The target was a bacterial VRR-NUC domain-containing protein: MPRNMPPTDGYPSEHLEQVQLVAMVEAAYPREAAMLFAIPNGGDRNVLVAVKLKKEGVRRGVPDMFLALPRGGWHGLFIEMKRRRGGVVSREQKEYIAALNAAGYRACVCRGCDEAFEAIRNYLK

The starting binder was a nanobody, numbered sequentially along its chain: QVQLVESGGGSVQPGESLRLSCQASGRTSSIYPMAWYRQAPGKQRELVARIFGNGGTAYGDSAWGRFTISRDNTRNTVYLQMTSLNVEDTAVYYCNGEDIGVVEASEPNSYWGRGTQVTVSS

Predicted starting complex, target first:
């Protein structure tokens, strides 16, 4: 089966939503898009690779993307990408997002590229 | 479920000081970033100062160097100490708080007070 097939419920994967978001931001905000980047999270890996990545500073719950531009007194915007339907926000993700907002970073969960793009547009106003 | 009430506004002469207070009540356990905004007639609401849950602060351009935001965590109260006031500071000042327990971008997480008037005139 193709690896890029949508999940069985017909909604795009997180990967596809994130790819589309990047394209949307590059089109609408070409200067700002250079400051939007993905944060590599851990993944399904063998134990030795997982230990190495953890020692290198990979942390559970860190959002998927960061926009490194200060606005409105906030130091930047973190976005946790989820599918439009069915995506689960773990306790670790909720706690990390809350800590980021308390520390002066905007951080939120966005379900689908349209919601994430709107969050970026509102942040950049 | 959360109410923000501003107080301490009033009329003063240029050069004088005022201290605004914002009391948070209700389910405030996750209301950490708090801010003062202001809106003068005919103008857009603008950030004056923000205080984060870790105690860090940020200031709008108009407030830099003259205003100080602080928080009393035991009273759920945020203060804005305003000094060297001038006529351009005349506005309604609003308290804002954000519920960091709301992580979804689509859900409202922001609470606003009704505002307190500050008038600076000679």
């Amino acid at each position: 089966m193709p690896r890029n097939m949508p999940p069985t419920d017909g909604y795009p994967s997180e990967h596809l939503e994130q790819v589309q978001l990047v394209a949307m931001v590059e089109a609408a905000y070409p200067r700002e898009a250079a400051m939007l980047f993905a944060i590599p999270n851990g993944g399904d890996r063998n134990v030795l690779v997982a230990v190495k990545l953890k020692k290198e500073g990979v942390r559970r719950g860190v959002p998927d993307m960061f926009l490194a531009l200060p606005r409105g007194g906030w130091h930047g915007l973190f976005i946790e990408m989820k599918r439009r339907r069915g995506g689960v926000v773990s306790r670790e993700q909720k706690e990390y997002i809350a800590a980021l907002n308390a520390a002066g970073y905007r951080a939120c969960v966005c379900r689908g590229c349209d919601e994430a793009f709107e969050a970026i547009r509102n942040y950049l106003k | 479920q959360v109410q923000l009430v501003e107080s301490g506004g009033g009329s003063v002469q240029p050069g004088e000081s005022l201290r605004l207070s914002c009391q948070a009540s209700g389910r405030t356990s996750s209301i950490y970033p708090m801010a003062w905004y202001r809106q003068a007639p005919g103008k857009q609401r603008e950030l004056v100062a923000r205080i984060f849950g870790n105690g860090g602060t940020a200031y709008g351009d108009s407030a830099w160097g003259r205003f100080t935001i602080s928080r009393d965590n035991t009273r759920n109260t945020v203060y804005l100490q305003m000094t060297s006031l001038n006529v351009e500071d005349t506005a309604v000042y609003y308290c804002n708080g954000e519920d960091i327990g709301v992580v979804e971008a689509s859900e409202p997480n922001s609470y606003w007070g009704r505002g307190t008037q500050v008038t600076v005139s000679s």

All structures and binding outcomes here were predicted by computation, and none has been measured.

The first variant combined F52R and A105L. In the starting nanobody, F52 of CDR2 rested on target W74, A103 and G104, while A105 of CDR3 touched target C108 and shared a backbone hydrogen bond with V109. The pair was predicted to be strongly deleterious. No reliable binding mode emerged, so neither mutation could be blamed alone, and the starting design remained the parent.

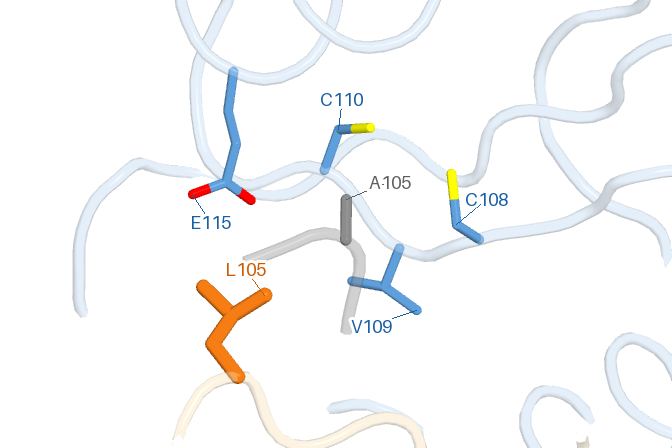
A105L overlaid on the parent's pose, with the old side chain gray, the new one orange, and target C108, V109, C110 and E115 blue. The close-ups each come from a single predicted structure, whose polar contacts are dashed; a bond that most other predictions lack is treated as absent in the text.

R50Y and F52Y changed two CDR2 residues that leaned on target W74, with R50 also hydrogen bonding to the backbone of target G72. This variant was also predicted to be strongly deleterious and could not be placed with confidence. Two neighboring tyrosines may have crowded the site while sacrificing the arginine's bond.

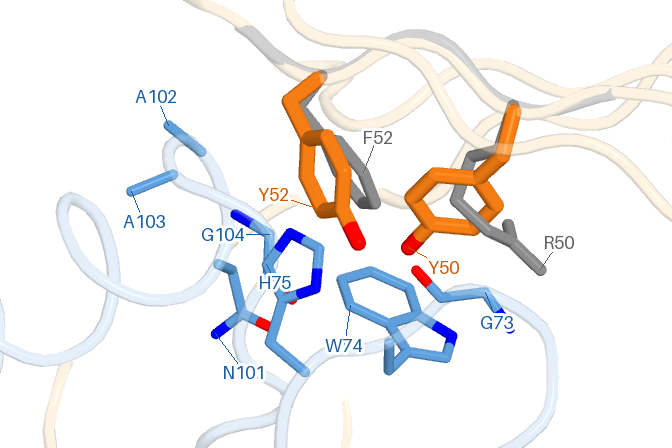
R50Y and F52Y overlaid on the parent's pose, near target G73, W74 and G104.

I100P altered a CDR3 residue lying against A98 and N101 of a target helix. It was predicted to be beneficial and became part of the parent. The proline only grazed A98, and binder N54 shifted its packing from target A103 to A102. These contacts do not explain the gain, though proline's restricted backbone may have steadied the loop.

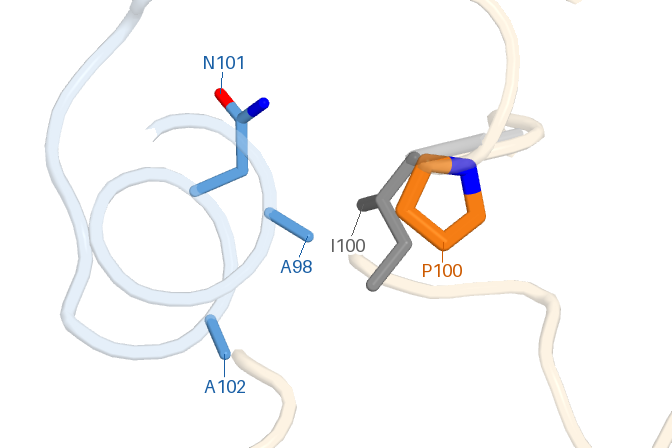
I100P beside target A98, N101 and A102.

V103A shortened a CDR3 side chain nestled among target K94, I97 and V109, where the binder's backbone also bonded to that of V109. The prediction was strongly deleterious, with no dependable pose. Since alanine can make the same backbone bond, the loss of valine's hydrophobic packing was the likely cause.

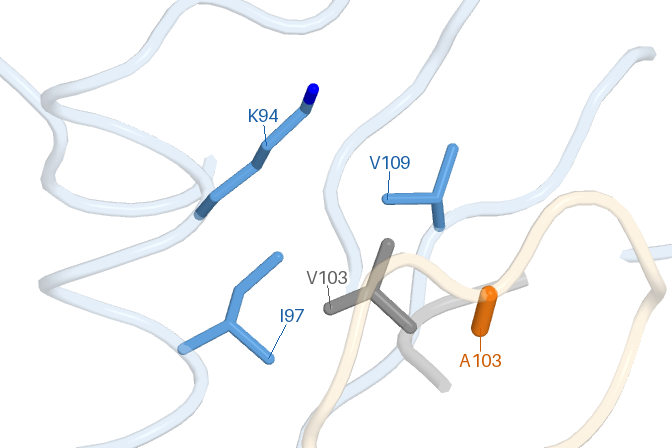
V103A among target K94, I97 and V109.

F52W enlarged the ring lying on target W74 and G104, and N109T changed a CDR3 residue that only brushed target R106. Together they were predicted to be neutral and were not kept. The tryptophan added target G73 and binder A105 reached target E115, but binder N54 lost its backbone bond and packing with target A102. The gains and losses may have cancelled.

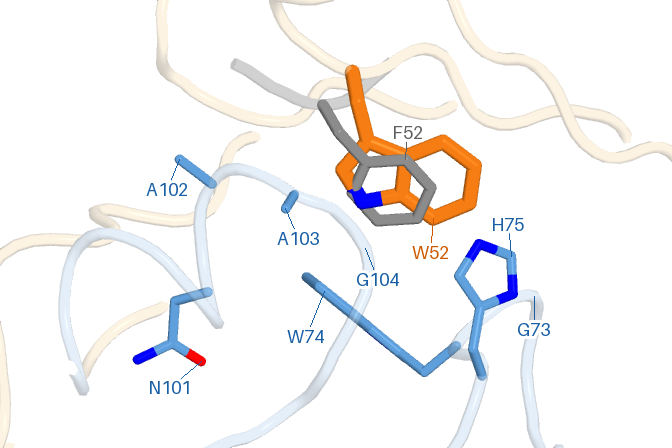
F52W near target G73, W74, A102 and G104.

P33L in CDR1 and R50K in CDR2 replaced two residues touching target W74. The variant was predicted to be deleterious. L33 kept W74 and added target N101, while K50 preserved the bond to target G72 but no longer touched W74. Arginine's flat guanidinium group may suit a tryptophan ring better than lysine does, although the leucine could also have contributed.

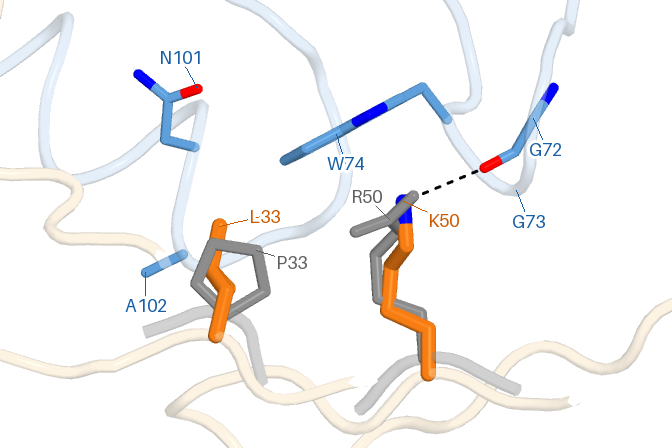
P33L and R50K around target G72, W74 and N101.

F52L changed the contact with target W74 and G104, while V103Q put a polar group where valine had met target K94, I97 and V109. A deleterious effect was predicted. L52 retained both partners. Q103 gained a hydrogen bond to the K94 backbone and kept the backbone bond to V109, but stopped packing against that valine, suggesting that a polar bond was poor compensation for hydrophobic fit.

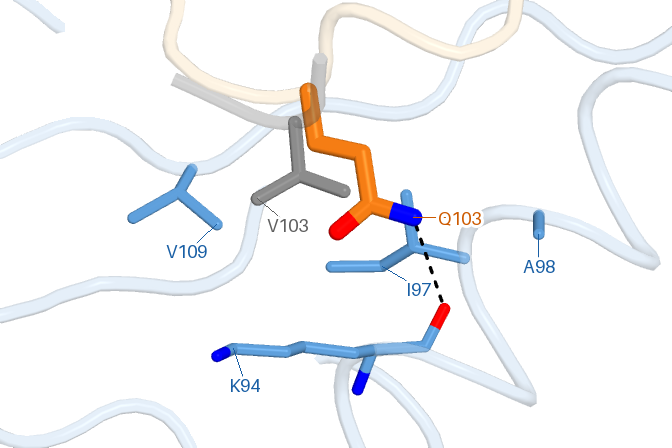
V103Q beside target K94, I97 and V109.

V103I and A105P altered both binder residues whose backbones bonded to V109, in a target strand. They were predicted to be strongly deleterious, and the model found no convincing complex. Proline lacks an amide hydrogen and probably disrupted this pairing, though the isoleucine's effect was not isolated.

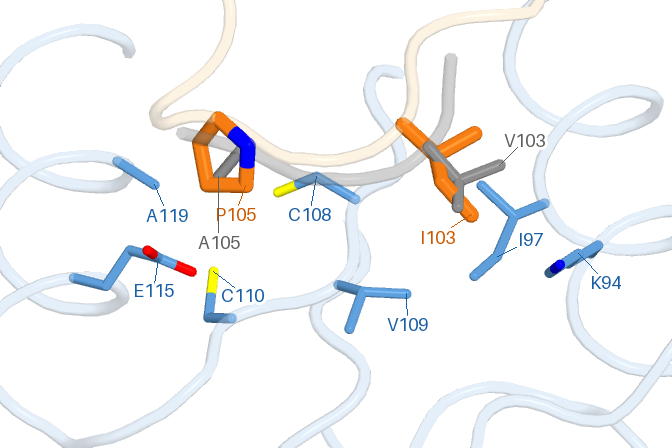
V103I and A105P along target I97, C108, V109 and C110.

A58H replaced a CDR2 alanine touching target G73, and E104Q neutralized a CDR3 glutamate that formed a salt bridge with target R111 but sat near the like-charged E115. The result was predicted to be strongly deleterious. H58 added packing on target G72 and a hydrogen bond to the G73 backbone, while Q104 held R111 by a hydrogen bond. Losing the salt bridge may have outweighed the relief from repulsion, but the histidine could share the blame.

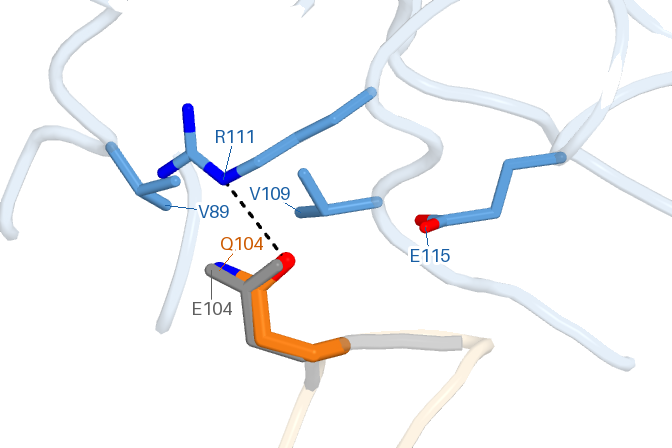
E104Q near target V109, R111 and E115.

R50V removed the arginine that engaged target G72 and W74, and F52W enlarged its neighbor on W74 and G104. This combination was predicted to be deleterious. W52 spread onto target G73, H75 and A102, but V50 made no lasting contact, and binder framework residue L47 lost G72. Because F52W had appeared in a neutral variant, the missing arginine was the likelier cause.

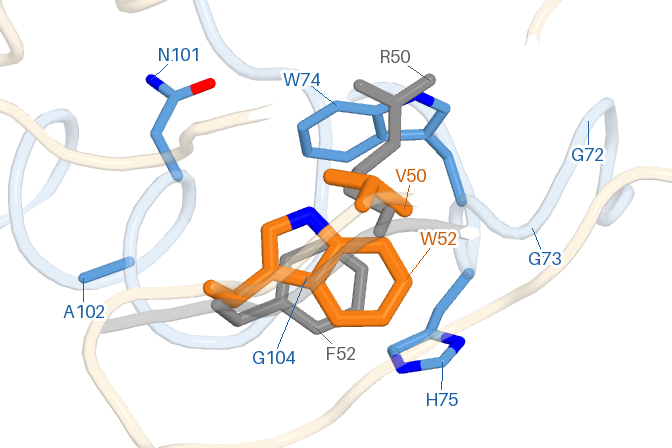
R50V and F52W beside target G72, G73, W74 and H75.

R50W replaced the same arginine, alongside S106R at a CDR3 position that skimmed target E115. The pair was predicted to be strongly deleterious. Without a trustworthy pose, the cause remained uncertain, but every variant lacking R50 had fared worse than its parent.

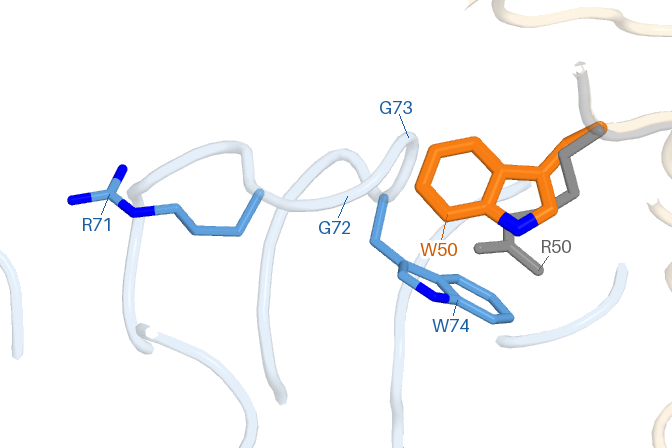
R50W overlaid on the parent's pose, near target R71, G72, G73 and W74.

F52L, at the contact with target W74 and G104, was next paired with A105R, at the alanine on target C108. The prediction was again strongly deleterious, with no settled binding mode. L52 had kept its contacts earlier, so a long, charged side chain at 105 was the more plausible problem.

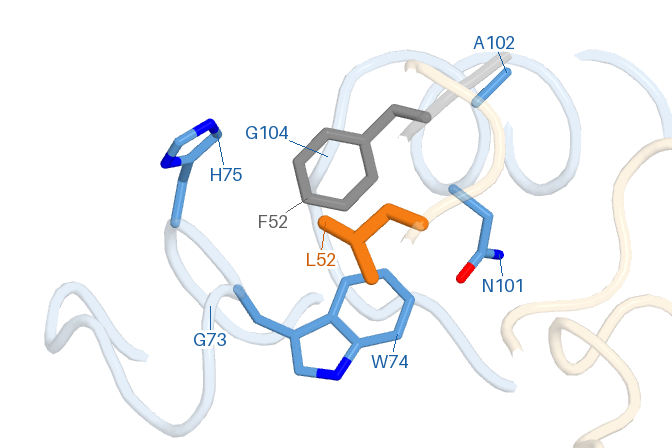
F52L near target W74, H75 and G104.

T28I changed a CDR1 residue with no stable target contact, and A105Y put an aromatic ring on the position touching target C108. The variant was predicted to be beneficial, and both mutations were carried forward. Y105 kept the backbone bond to target V109, packed across C108, C110, E115, E118 and A119, and hydrogen bonded to N122. As I28 still made no contact, the tyrosine was the probable contributor, though it was not tried alone. A flat ring with a polar tip may fit between the target's strand and helix in a way that leucine and arginine did not.

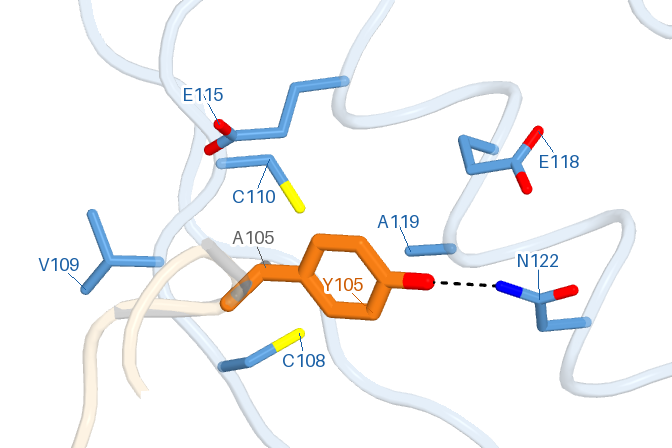
A105Y among target C108, C110, E115, E118, A119 and N122.

F52N replaced a ring that by then touched target W74, H75, A103 and G104, while G101N changed a CDR3 glycine with no persistent contact. Predicted to be beneficial, this variant became the parent. N52 kept its packing on A103 and G104 and hydrogen bonded to the A103 backbone. Binder N101 only grazed target A98, and binder E98 gained contact with target W74. A well-placed polar bond may have been worth more than the ring, although replacing a flexible glycine could also have helped.

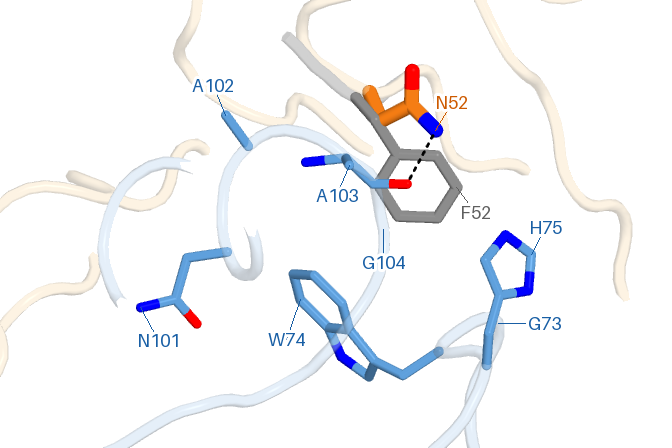
F52N beside target W74, A103 and G104.

V103Y and E104F put aromatic rings in place of the valine on target K94, I97 and V109 and the glutamate paired with target R111. They were predicted to be strongly deleterious. Both rings reached target V89, and Y103 hydrogen bonded to K94, but the salt bridge vanished. Binder E98 also left target W74, and binder P100 lost a backbone hydrogen bond to target N101. The extra packing apparently could not repay the lost charge pair and the disturbance along CDR3.

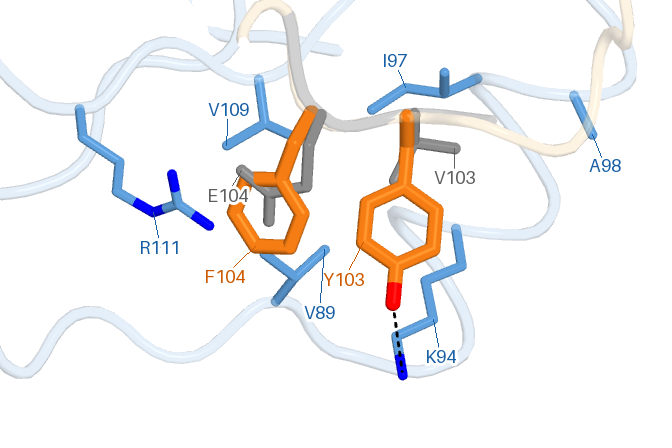
V103Y and E104F near target V89, K94, V109 and R111.

S106Y and N109L changed two CDR3 residues in glancing contact with target E115 and R106, respectively. The predicted effect was strongly deleterious. Y106 settled against E115, and L109 still only brushed R106. These contacts do not account for so large a drop.

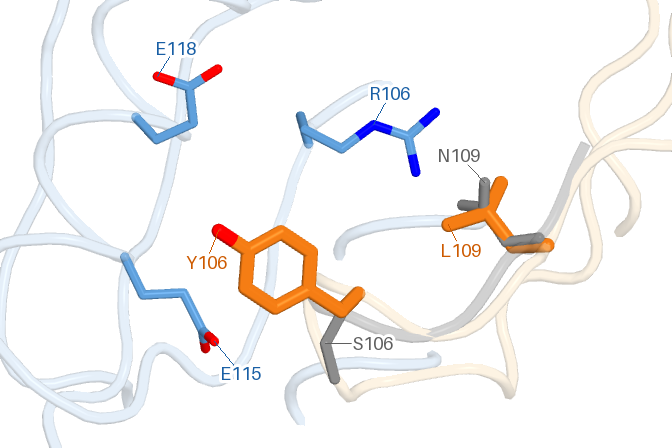
S106Y and N109L near target R106, E115 and E118.

N52I replaced the asparagine bonded to target A103, and E98F replaced the CDR3 glutamate that touched target W74 and formed a salt bridge with R106. The variant was predicted to be neutral, and the parent was retained. I52 kept the packing without the hydrogen bond, and binder G53 lost its backbone bond to target A102. F98 lay against target W74, N101 and R106, which may have offset the lost polar interactions.

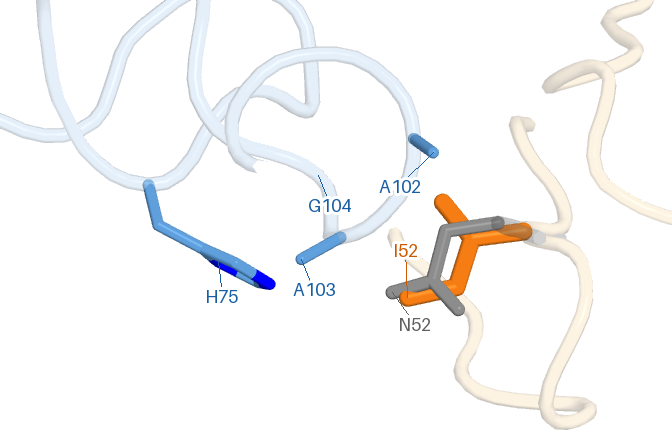
N52I beside target H75, A102, A103 and G104.

Y105P replaced the tyrosine that stretched from target C108 to N122 and bonded through its backbone to V109. It was predicted to be strongly deleterious. The proline touched only target E115 and made neither hydrogen bond, while binder E104 lost V109 and came close to the like charge of E115. Both the ring's packing and the backbone pairing probably mattered.

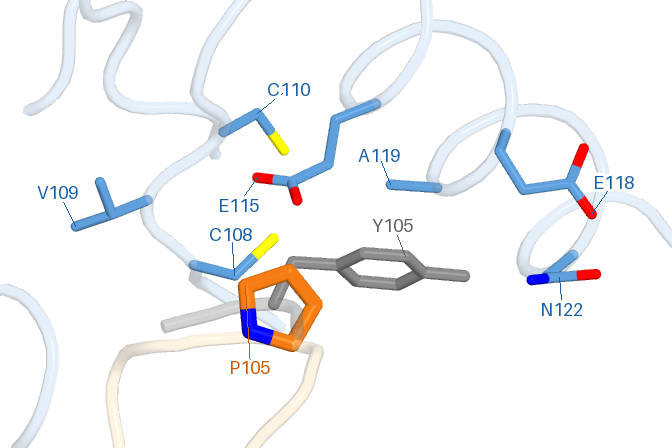
Y105P among target C108, V109, E115 and N122.

The best design carried T28I, F52N, I100P, G101N and A105Y, a set predicted to be strongly beneficial relative to the start: QVQLVESGGGSVQPGESLRLSCQASGRISSIYPMAWYRQAPGKQRELVARINGNGGTAYGDSAWGRFTISRDNTRNTVYLQMTSLNVEDTAVYYCNGEDPNVVEYSEPNSYWGRGTQVTVSS

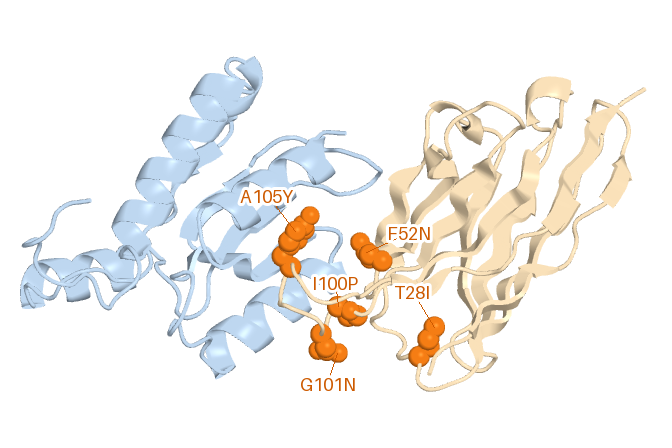
The whole final complex, with the target pale blue, the binder pale orange and the mutated side chains as orange spheres.

Overall, the predictions favored a binder whose CDR3 paired its backbone with target V109 at positions 103 and 105. Along that stretch they preferred a compact hydrophobic valine at 103, a glutamate at 104 facing target R111, and a tyrosine at 105 reaching the helix around target A119 and N122. Proline suited binder position 100. In CDR2 they favored arginine at 50 against target G72 and W74. Position 52 was more permissive, with asparagine bonding to target A103 in the best design, and binder E98 paired with target R106 but appeared replaceable in one combination.

The predictions argued against proline at 105 and against shrinking V103. Less certainly, because the mutations came in pairs, they also disfavored replacing R50, removing the charge at 104, polar or bulky residues at 103, leucine or arginine at 105, and large side chains at 106. Added contacts often failed to help when they displaced these central interactions.